The target is a peptidoglycan-binding protein from Cyanophyceae: MVYSLSQFKAVLNGLGYNLGPDGHGGNYGNLLDSYTQAAIYEFQTEHRLPSTGVLDSATIEKARQLVRNLQHSLNLAVNAQLPVNEFYGVNTVKAVMQFQKTYDLPITGIAGYAVRKCLDNIVKQQLRQQLNSQRVSV

The starting antibody Fv, numbered sequentially along each chain, is: VH: QVQLVQSGAEVKKPGASVKVSCKASGYGILRHMLHWVRQAPGQGLEWMGETFLGLDFSTYNEKFKGKATMTRDTSTSTAYMELSSLRSEDTAVYYCTIDNNSLHALLYWGQGTLVTVSS VL: DIVMTQTPLSLSVTPGQPASISCRSSQSLVIPGGAILLEWYLQKPGQSPKLLIYKLSNRASGVPDRFSGSGSGTGFTLKISRVEAEDVGVYYCFQNFDYPYTFGGGTKLEIK

Folding the sequences together gives this model.
């Protein structure tokens, strides 16, 4: 529903924003440090939000949208069977790693912009290959 | 530079348990899968399972479910493998190894830990 | 389980001569991305295994160019163009395509 600071840090790290040397360590405390503030600023700038470095509701909603889209795309691309819950937790990390291995990308568990772009392209290709199944009920 | 340092050799009696440690060091080390591989005396290599150093998830070779328990401590970047109900056929060298994210291969290896089970 | 079958079990080679080691998988190791998830490792006497080849044909850093890997989706070959004394040990093929990951049985290389 609403992110804790620790959950939001996991989302930023999972989407490829730099939280410092140990960012993807699963050790996300509730400290709003300078790495986290810089990552929020970068996120806001890239997504055309007010670039304050301060976590606000618009920033949270955009992050939720990106994770939801990621989880849905992973379910389509590698049959990850994720709950589309908007949390970048263990199951989402595992699914991203599975996608990365399947498509010969660095296996990081991090779905940064390039990874998400690749995933979107794969999903589009799969959808174009769907069987002709449209039968209009008479 | 990634380095893996394992705990020392162990001698155990049948029915006991043992916990082998593997301390990993290196930049970004918590973003890696750590694997356990065993080698019985005079035998080949056998993959036992893997654990992610950054978050709590593991995948086991079914052969070793119930025998091996893989855990880790992120604050010390240390992986552990506990072997329970030891039998003489559990005598082996146990290696930890970390894949390289880009190579998709087991690039870094620990020195191995000999576990001897004898009555 | 994917079975990895190595041949020969051992070979003796005169220094300077070529050597060839074969590995077969019970299933294709080709991923949708096009890579072949087949690796070769050398374990020298008393040492930990060392990565030689990854993704079928790529040499790991520091591995001499006399080592080469080739193959298809199920049949693989490690070649050493000119065997040296330091190449003695046991060679293993390995797949990380599907769980459980599996090694071949090993091929012992000795100097004649």
């Amino acid at each position: 529903m609403v992110y804790s600071l620790s959950q939001f840090k996991a989302v930023l790290n999972g989407l490829g924003y730099n939280l410092g040397p140990d960012g993807h360590g699963g050790n996300y405390g509730n400290l709003l440090d300078s790495y986290t503030q810089a990552a929020i600023y970068e996120f806001q700038t890239e997504h055309r939000l007010p670039s304050t470095g301060v976590l606000d509701s618009a920033t949270i909603e955009k992050a939720r949208q990106l994770v939801r889209n990621l989880q849905h795309s992973l379910n389509l691309a590698v049959n990850a069977q994720l709950p589309v819950n908007e949390f970048y937790g263990v199951n989402t990390v595992k699914a991203v790693m599975q996608f990365q291995k399947t498509y010969d990308l660095p296996i990081t568990g991090i779905a940064g912009y390039a990874v998400r772009k690749c995933l979107d392209n794969i999903v589009k290709q799969q959808l174009r290959q769907q069987l002709n199944s449209q039968r209009v009920s008479v | 530079q990634v380095q893996l340092v394992q705990s020392g050799a162990e001698v155990k009696k049948p029915g006991a348990s043992v916990k082998v440690s593997c301390k990993a060091s290196g930049y970004g080390i918590l973003r890696h899968m750590l694997h356990w591989v065993r080698q019985a005396p005079g035998q080949g290599l056998e993959w036992m399972g893997e654990t992610f150093l950054g978050l709590d998830f593991s995948t086991y070779n079914e052969k070793f479910k119930g025998k091996a328990t893989m855990t880790r401590d992120t604050s010390t970047s240390t992986a552990y493998m506990e072997l329970s109900s030891l039998r003489s056929e559990d005598t082996a060298v146990y290696y930890c190894t970390i894949d390289n994210n880009s190579l998709h291969a087991l690039l870094y290896w620990g020195q191995g830990t000999l576990v001897t089970v004898s009555s | 389980d994917i079975v990895m079958t190595q041949t020969p079990l051992s070979l003796s080679v005169t220094p300077g001569q070529p050597a060839s080691i074969s590995c077969r998988s019970s299933q294709s190791l080709v991923i949708p991305g096009g890579a072949i998830l087949l690796e070769w490792y050398l374990q020298k006497p008393g040492q930990s295994p060392k990565l030689l080849i990854y993704k079928l044909s790529n040499r790991a850093s520091g591995v001499p160019d006399r080592f080469s890997g080739s193959g298809s989706g199920t049949g693989f070959t490690l070649k050493i163009s000119r065997v040296e004394a330091e190449d003695v040990g046991v060679y293993y093929c390995f797949q990380n395509f599907d769980y459980p990951y599996t090694f071949g049985g090993g091929t012992k290389l000795e100097i004649k």

All structures and binding outcomes described here are computed predictions, not measurements.

The first step changes light-chain L:Ile31 to Asp and L:Lys55 to Arg. The isoleucine rests against Asp104 (target residues carry no prefix), and the lysine forms a salt bridge with it. With both substitutions in place, predicted binding falls sharply, and no reliable pose emerges. A carboxylate beside Asp104 could be repelled, but this step cannot separate the two changes. The starting design remains the reference, the best design so far.

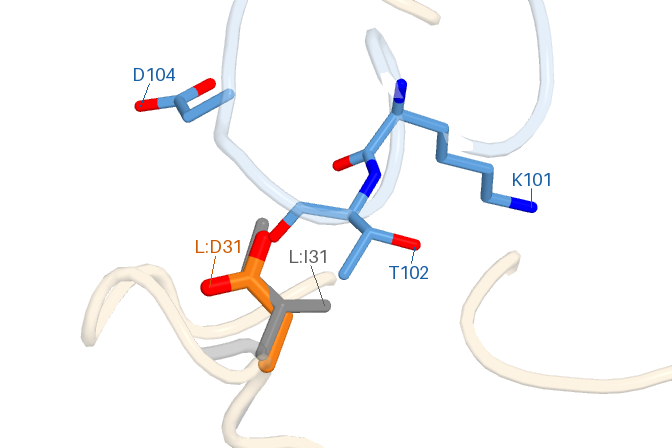
L:Ile31 to Asp, overlaid on the reference pose near Lys101, Thr102 and Asp104, with the old side chain gray, the new one orange and target residues blue. Dashes in these pictures mark polar contacts in a single prediction; the description keeps to bonds found in a majority of the models.

Step 2 changes heavy-chain H:Leu55 to Glu and L:Ile31 to Thr. The leucine lies against Val90 and Val93, the isoleucine against Asp104. This variant's modelled grip is far looser than before, and it is dropped. Its placement is uncertain, but a charge probably suits the valine patch poorly, and the smaller, polar threonine may also contribute.

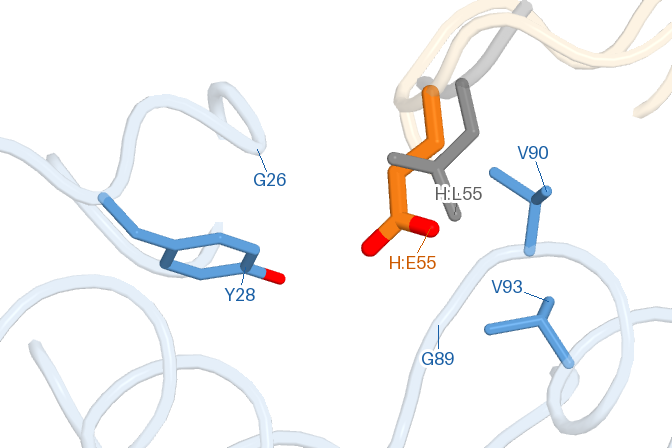
H:Leu55 to Glu, with Tyr28, Val90 and Val93.

Step 3 changes H:Phe52 to Ser and H:His104 to Trp. The phenylalanine touches Met97, while the histidine contacts Asp104 and Ile107 and hydrogen-bonds to the Leu105 backbone. If the binder undergoes both substitutions, its complex is expected to form much less readily, so neither is kept. No dependable pose results. Serine may leave Met97 uncovered, or tryptophan may crowd the histidine's site.

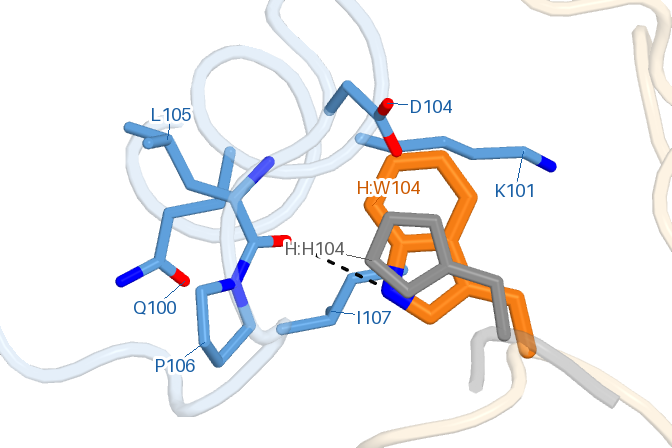
H:His104 to Trp, with Asp104, Leu105 and Ile107.

Step 4 changes L:Ala35, which touches Asp104, to Ser. Against the target, this variant shows essentially no change in predicted affinity. The new hydroxyl hydrogen-bonds to Asp104, perhaps only repaying the cost of displacing water. The reference keeps alanine.

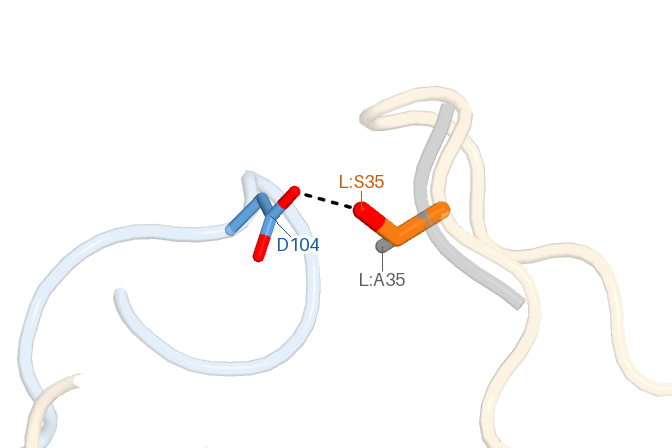
L:Ala35 to Ser, beside Asp104.

Step 5 changes H:Gly54 to Lys and H:Phe57 to Leu. The glycine grazes Gly25 and Gly26, and the phenylalanine covers Val90, Val93 and Lys94. Under these substitutions, the interface is predicted to become much weaker, and both are discarded. The variant cannot be placed reliably. Lysine may lack room, or leucine may cover the helix less well than the ring does.

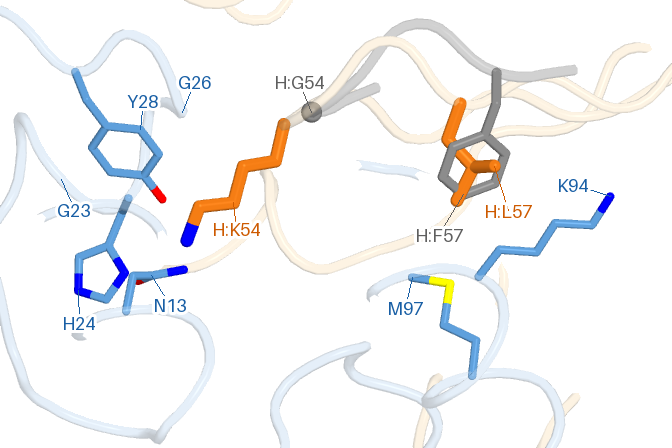
H:Gly54 to Lys and H:Phe57 to Leu, with Gly26, Tyr28, Lys94 and Met97.

Step 6 changes only L:Lys55, the salt-bridge partner of Asp104, to Arg. With arginine in place, computed binding falls steeply, leaving no trustworthy pose. Because the charge is conserved, the larger, flat guanidinium group probably fits poorly. This substitution alone could account for the first step's result, and lysine stays.

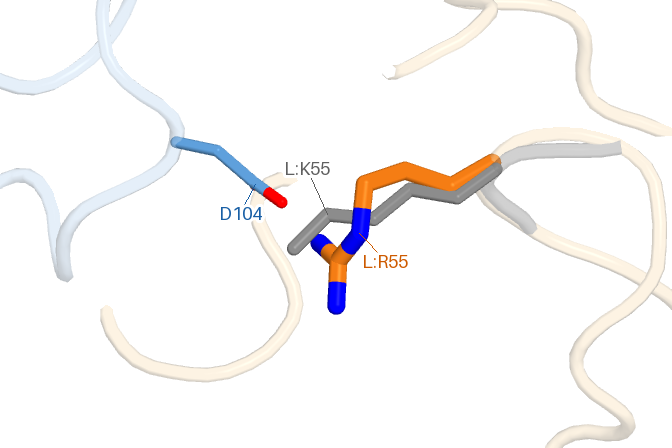
L:Lys55 to Arg, overlaid on the reference pose beside Asp104.

Step 7 changes H:Leu107 to Ala and L:Phe97 to His. The leucine has no consistent target contact, and the phenylalanine only brushes Lys101. The variant's predicted grip is tighter than before, and it becomes the reference. Alanine likewise makes no lasting contact and histidine still just reaches Lys101, so the contacts do not explain the gain.

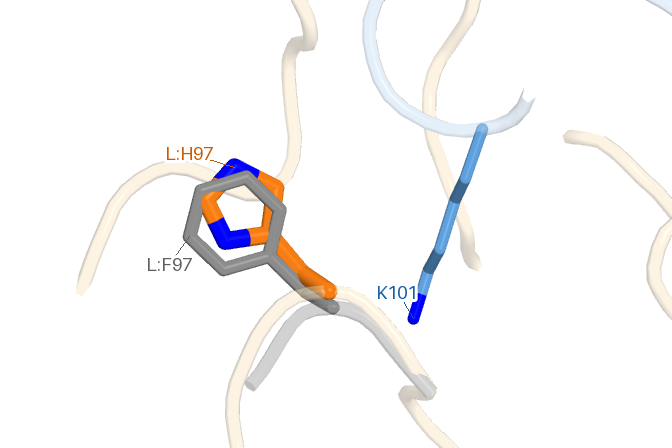
L:Phe97 to His, beside Lys101.

Step 8 changes L:Pro32, which lies against Thr102 and Tyr103, to Lys. If the binder takes this substitution, its complex is expected to form more readily. Lysine keeps both contacts and adds a main-chain hydrogen bond with the Thr102 backbone, although H:Arg31 loses a hydrogen bond to His24. Replacing proline frees a backbone amide and relaxes the loop, which may matter more than the added charge. This variant is the new reference.

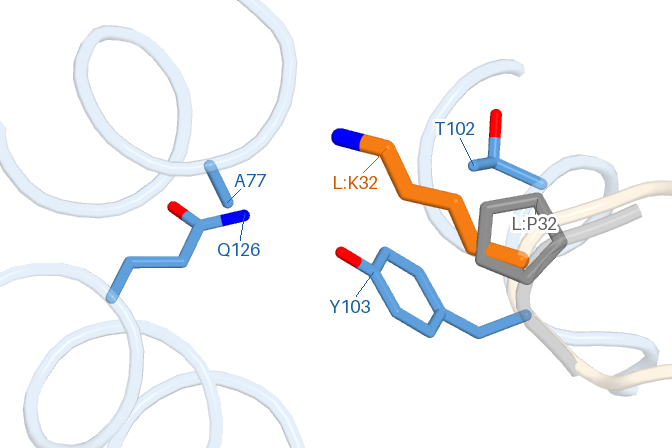
L:Pro32 to Lys, with Ala77, Thr102, Tyr103 and Gln126.

Step 9 changes H:Phe52 to Trp and L:Asn96 to Gln. The ring contacts Met97, and the asparagine backbone hydrogen-bonds to Lys101. The variant shows a large loss in predicted affinity and is set aside. Glutamine preserves the bond, while tryptophan reaches both Met97 and Val93, and H:Phe57 loses contact with Val93. The larger ring may displace its neighbour, though an effect of glutamine cannot be excluded.

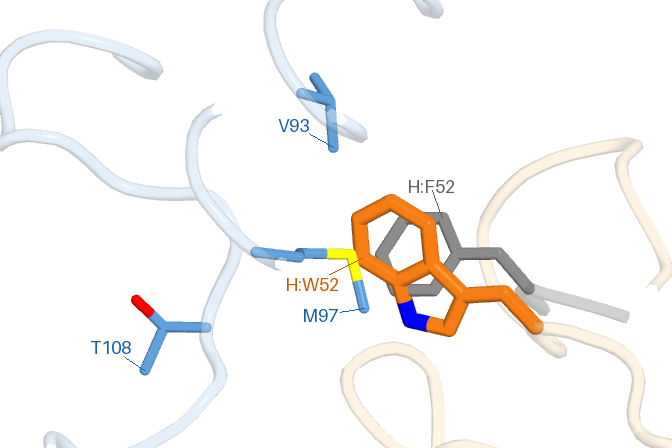
H:Phe52 to Trp, with Val93, Met97 and Thr108.

Step 10 changes H:Asn101 to Ile. The asparagine touches Ile107 and hydrogen-bonds to its backbone through both main chain and side chain. Under this substitution, the modelled interface becomes neither clearly stronger nor weaker. Isoleucine keeps the main-chain bond and the Ile107 contact and also meets Pro106, which may offset the lost side-chain bond. The reference is unchanged.

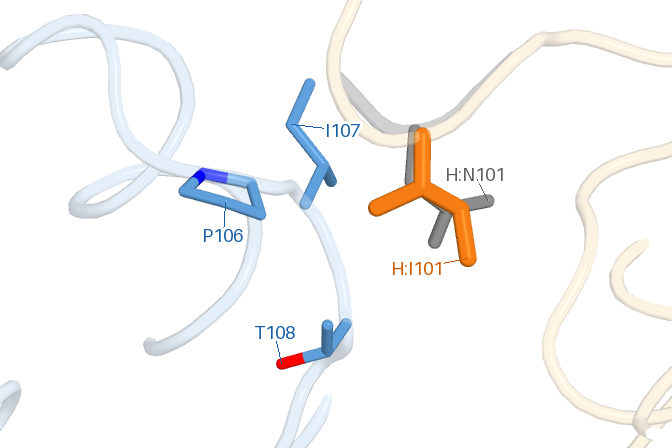
H:Asn101 to Ile, with Pro106, Ile107 and Thr108.

Step 11 changes H:Phe57 to Met and L:Lys32 to Ser. The phenylalanine spans Val90, Val93, Lys94 and Met97, while the lysine contacts Thr102 and Tyr103 and bonds to the Thr102 backbone. With the pair in place, predicted binding falls, and the reference stands. All these contacts persist, leaving the loss unexplained and attributable to either change.

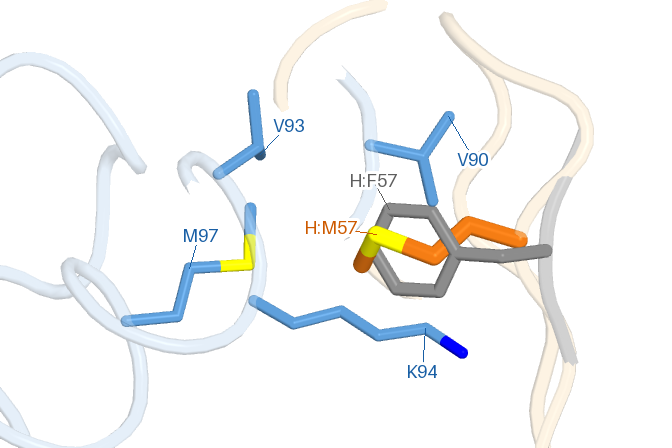
H:Phe57 to Met, with Val90, Val93, Lys94 and Met97.

Step 12 changes H:Leu55 to Met and H:Asp99 to Ala. The leucine sits on Val90 and Val93, and the aspartate has no persistent target contact. The variant's computed grip is tighter than before, and both substitutions enter the reference. Methionine keeps the valines and extends to Gly89, alanine makes no stable contact, and the L:His97 backbone gains a hydrogen bond to Lys101. Broader nonpolar coverage, removal of a charge from the loop, or both could be responsible.

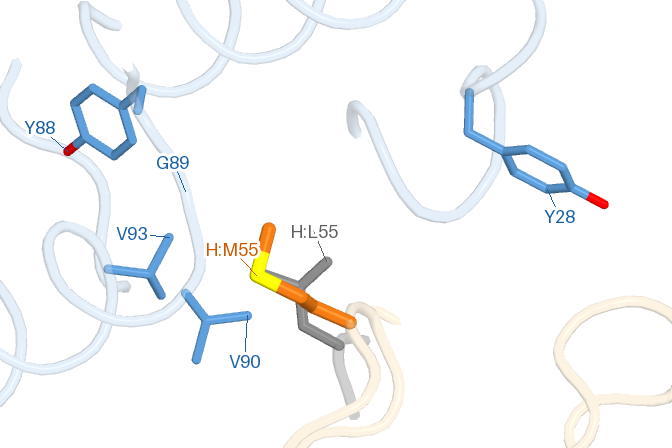
H:Leu55 to Met, with Gly89, Val90 and Val93.

Step 13 changes L:Ile31, now touching Thr102 and Asp104, to Leu. If the binder undergoes this substitution, its complex is predicted to form less readily, so isoleucine stays. Leucine contacts Lys101 and Thr102, and neighbouring L:Lys32 loses its packing and backbone bond with Thr102. Farther away, H:Met55 leaves Gly89 and H:Asn101 meets Pro106. The altered branching probably shifts the light-chain loop.

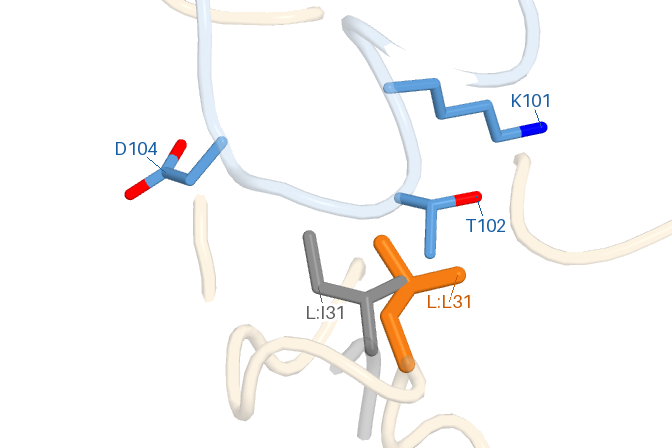
L:Ile31 to Leu, with Lys101, Thr102 and Asp104.

Step 14 changes H:Gly28 to Ile and L:Lys55 to Arg. The glycine skims Pro21 and Asp22, and the lysine pairs with Asp104. This variant shows a large loss in computed affinity and is not kept. Isoleucine finds no lasting contact. Arginine lies against Asp104 and retains the salt bridge, but H:His104 loses Lys101 and L:Lys32 loses its backbone bond with Thr102. Given step 6, arginine is the likelier cause, perhaps by disturbing nearby contacts.

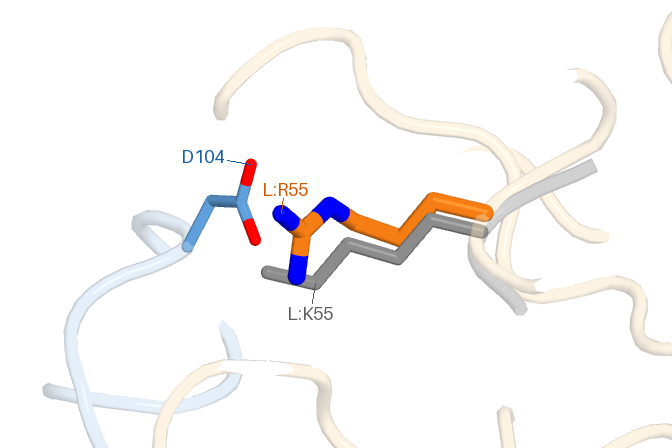
L:Lys55 to Arg, beside Asp104.

The best design comes from step 12 and is predicted to bind far better than the start. It carries H:Leu55 to Met, H:Asp99 to Ala, H:Leu107 to Ala, L:Pro32 to Lys and L:Phe97 to His: VH: QVQLVQSGAEVKKPGASVKVSCKASGYGILRHMLHWVRQAPGQGLEWMGETFLGMDFSTYNEKFKGKATMTRDTSTSTAYMELSSLRSEDTAVYYCTIANNSLHALAYWGQGTLVTVSS VL: DIVMTQTPLSLSVTPGQPASISCRSSQSLVIKGGAILLEWYLQKPGQSPKLLIYKLSNRASGVPDRFSGSGSGTGFTLKISRVEAEDVGVYYCFQNHDYPYTFGGGTKLEIK

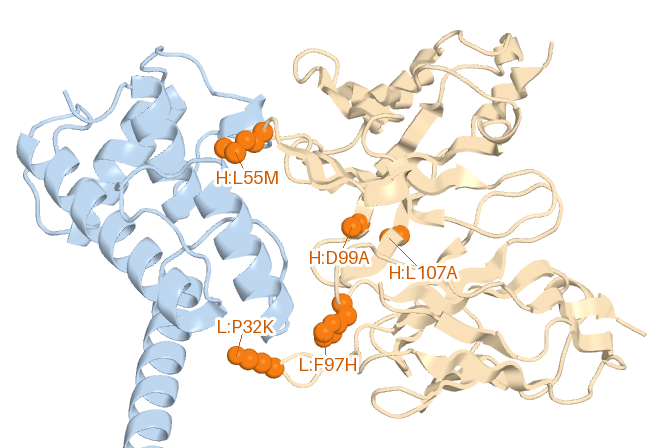
The final complex, with the target pale blue, the binder pale orange and side chains that differ from the start as orange spheres.

The predictions favor nonpolar cover for the helix bearing Val90, Val93 and Met97, supplied by H:Met33, H:Phe52, H:Met55 and H:Phe57. Around Asp104, they favor lysine at L:55, isoleucine at L:31 and keeping H:His104. Binder backbone groups hold the adjoining stretch: L:Asn96 and L:His97 bond to Lys101, L:Lys32 and L:Gly33 to Thr102, and H:Asn101 to Ile107. Lysine is preferred to proline at L:32, while serine at L:35 and isoleucine at H:101 are tolerated. H:Tyr27 and H:Ile29 to H:Arg31 engage the loop from Gly20 to Asp22. Alanines at H:99 and H:107 accompany predicted gains, though neither is tested alone.

The predictions disfavor arginine at L:55 and leucine at L:31, conservative as both seem. On the less certain evidence of paired substitutions, they also discourage charge at H:54 or H:55, a much smaller or larger residue at H:52, and loss of the ring at H:57.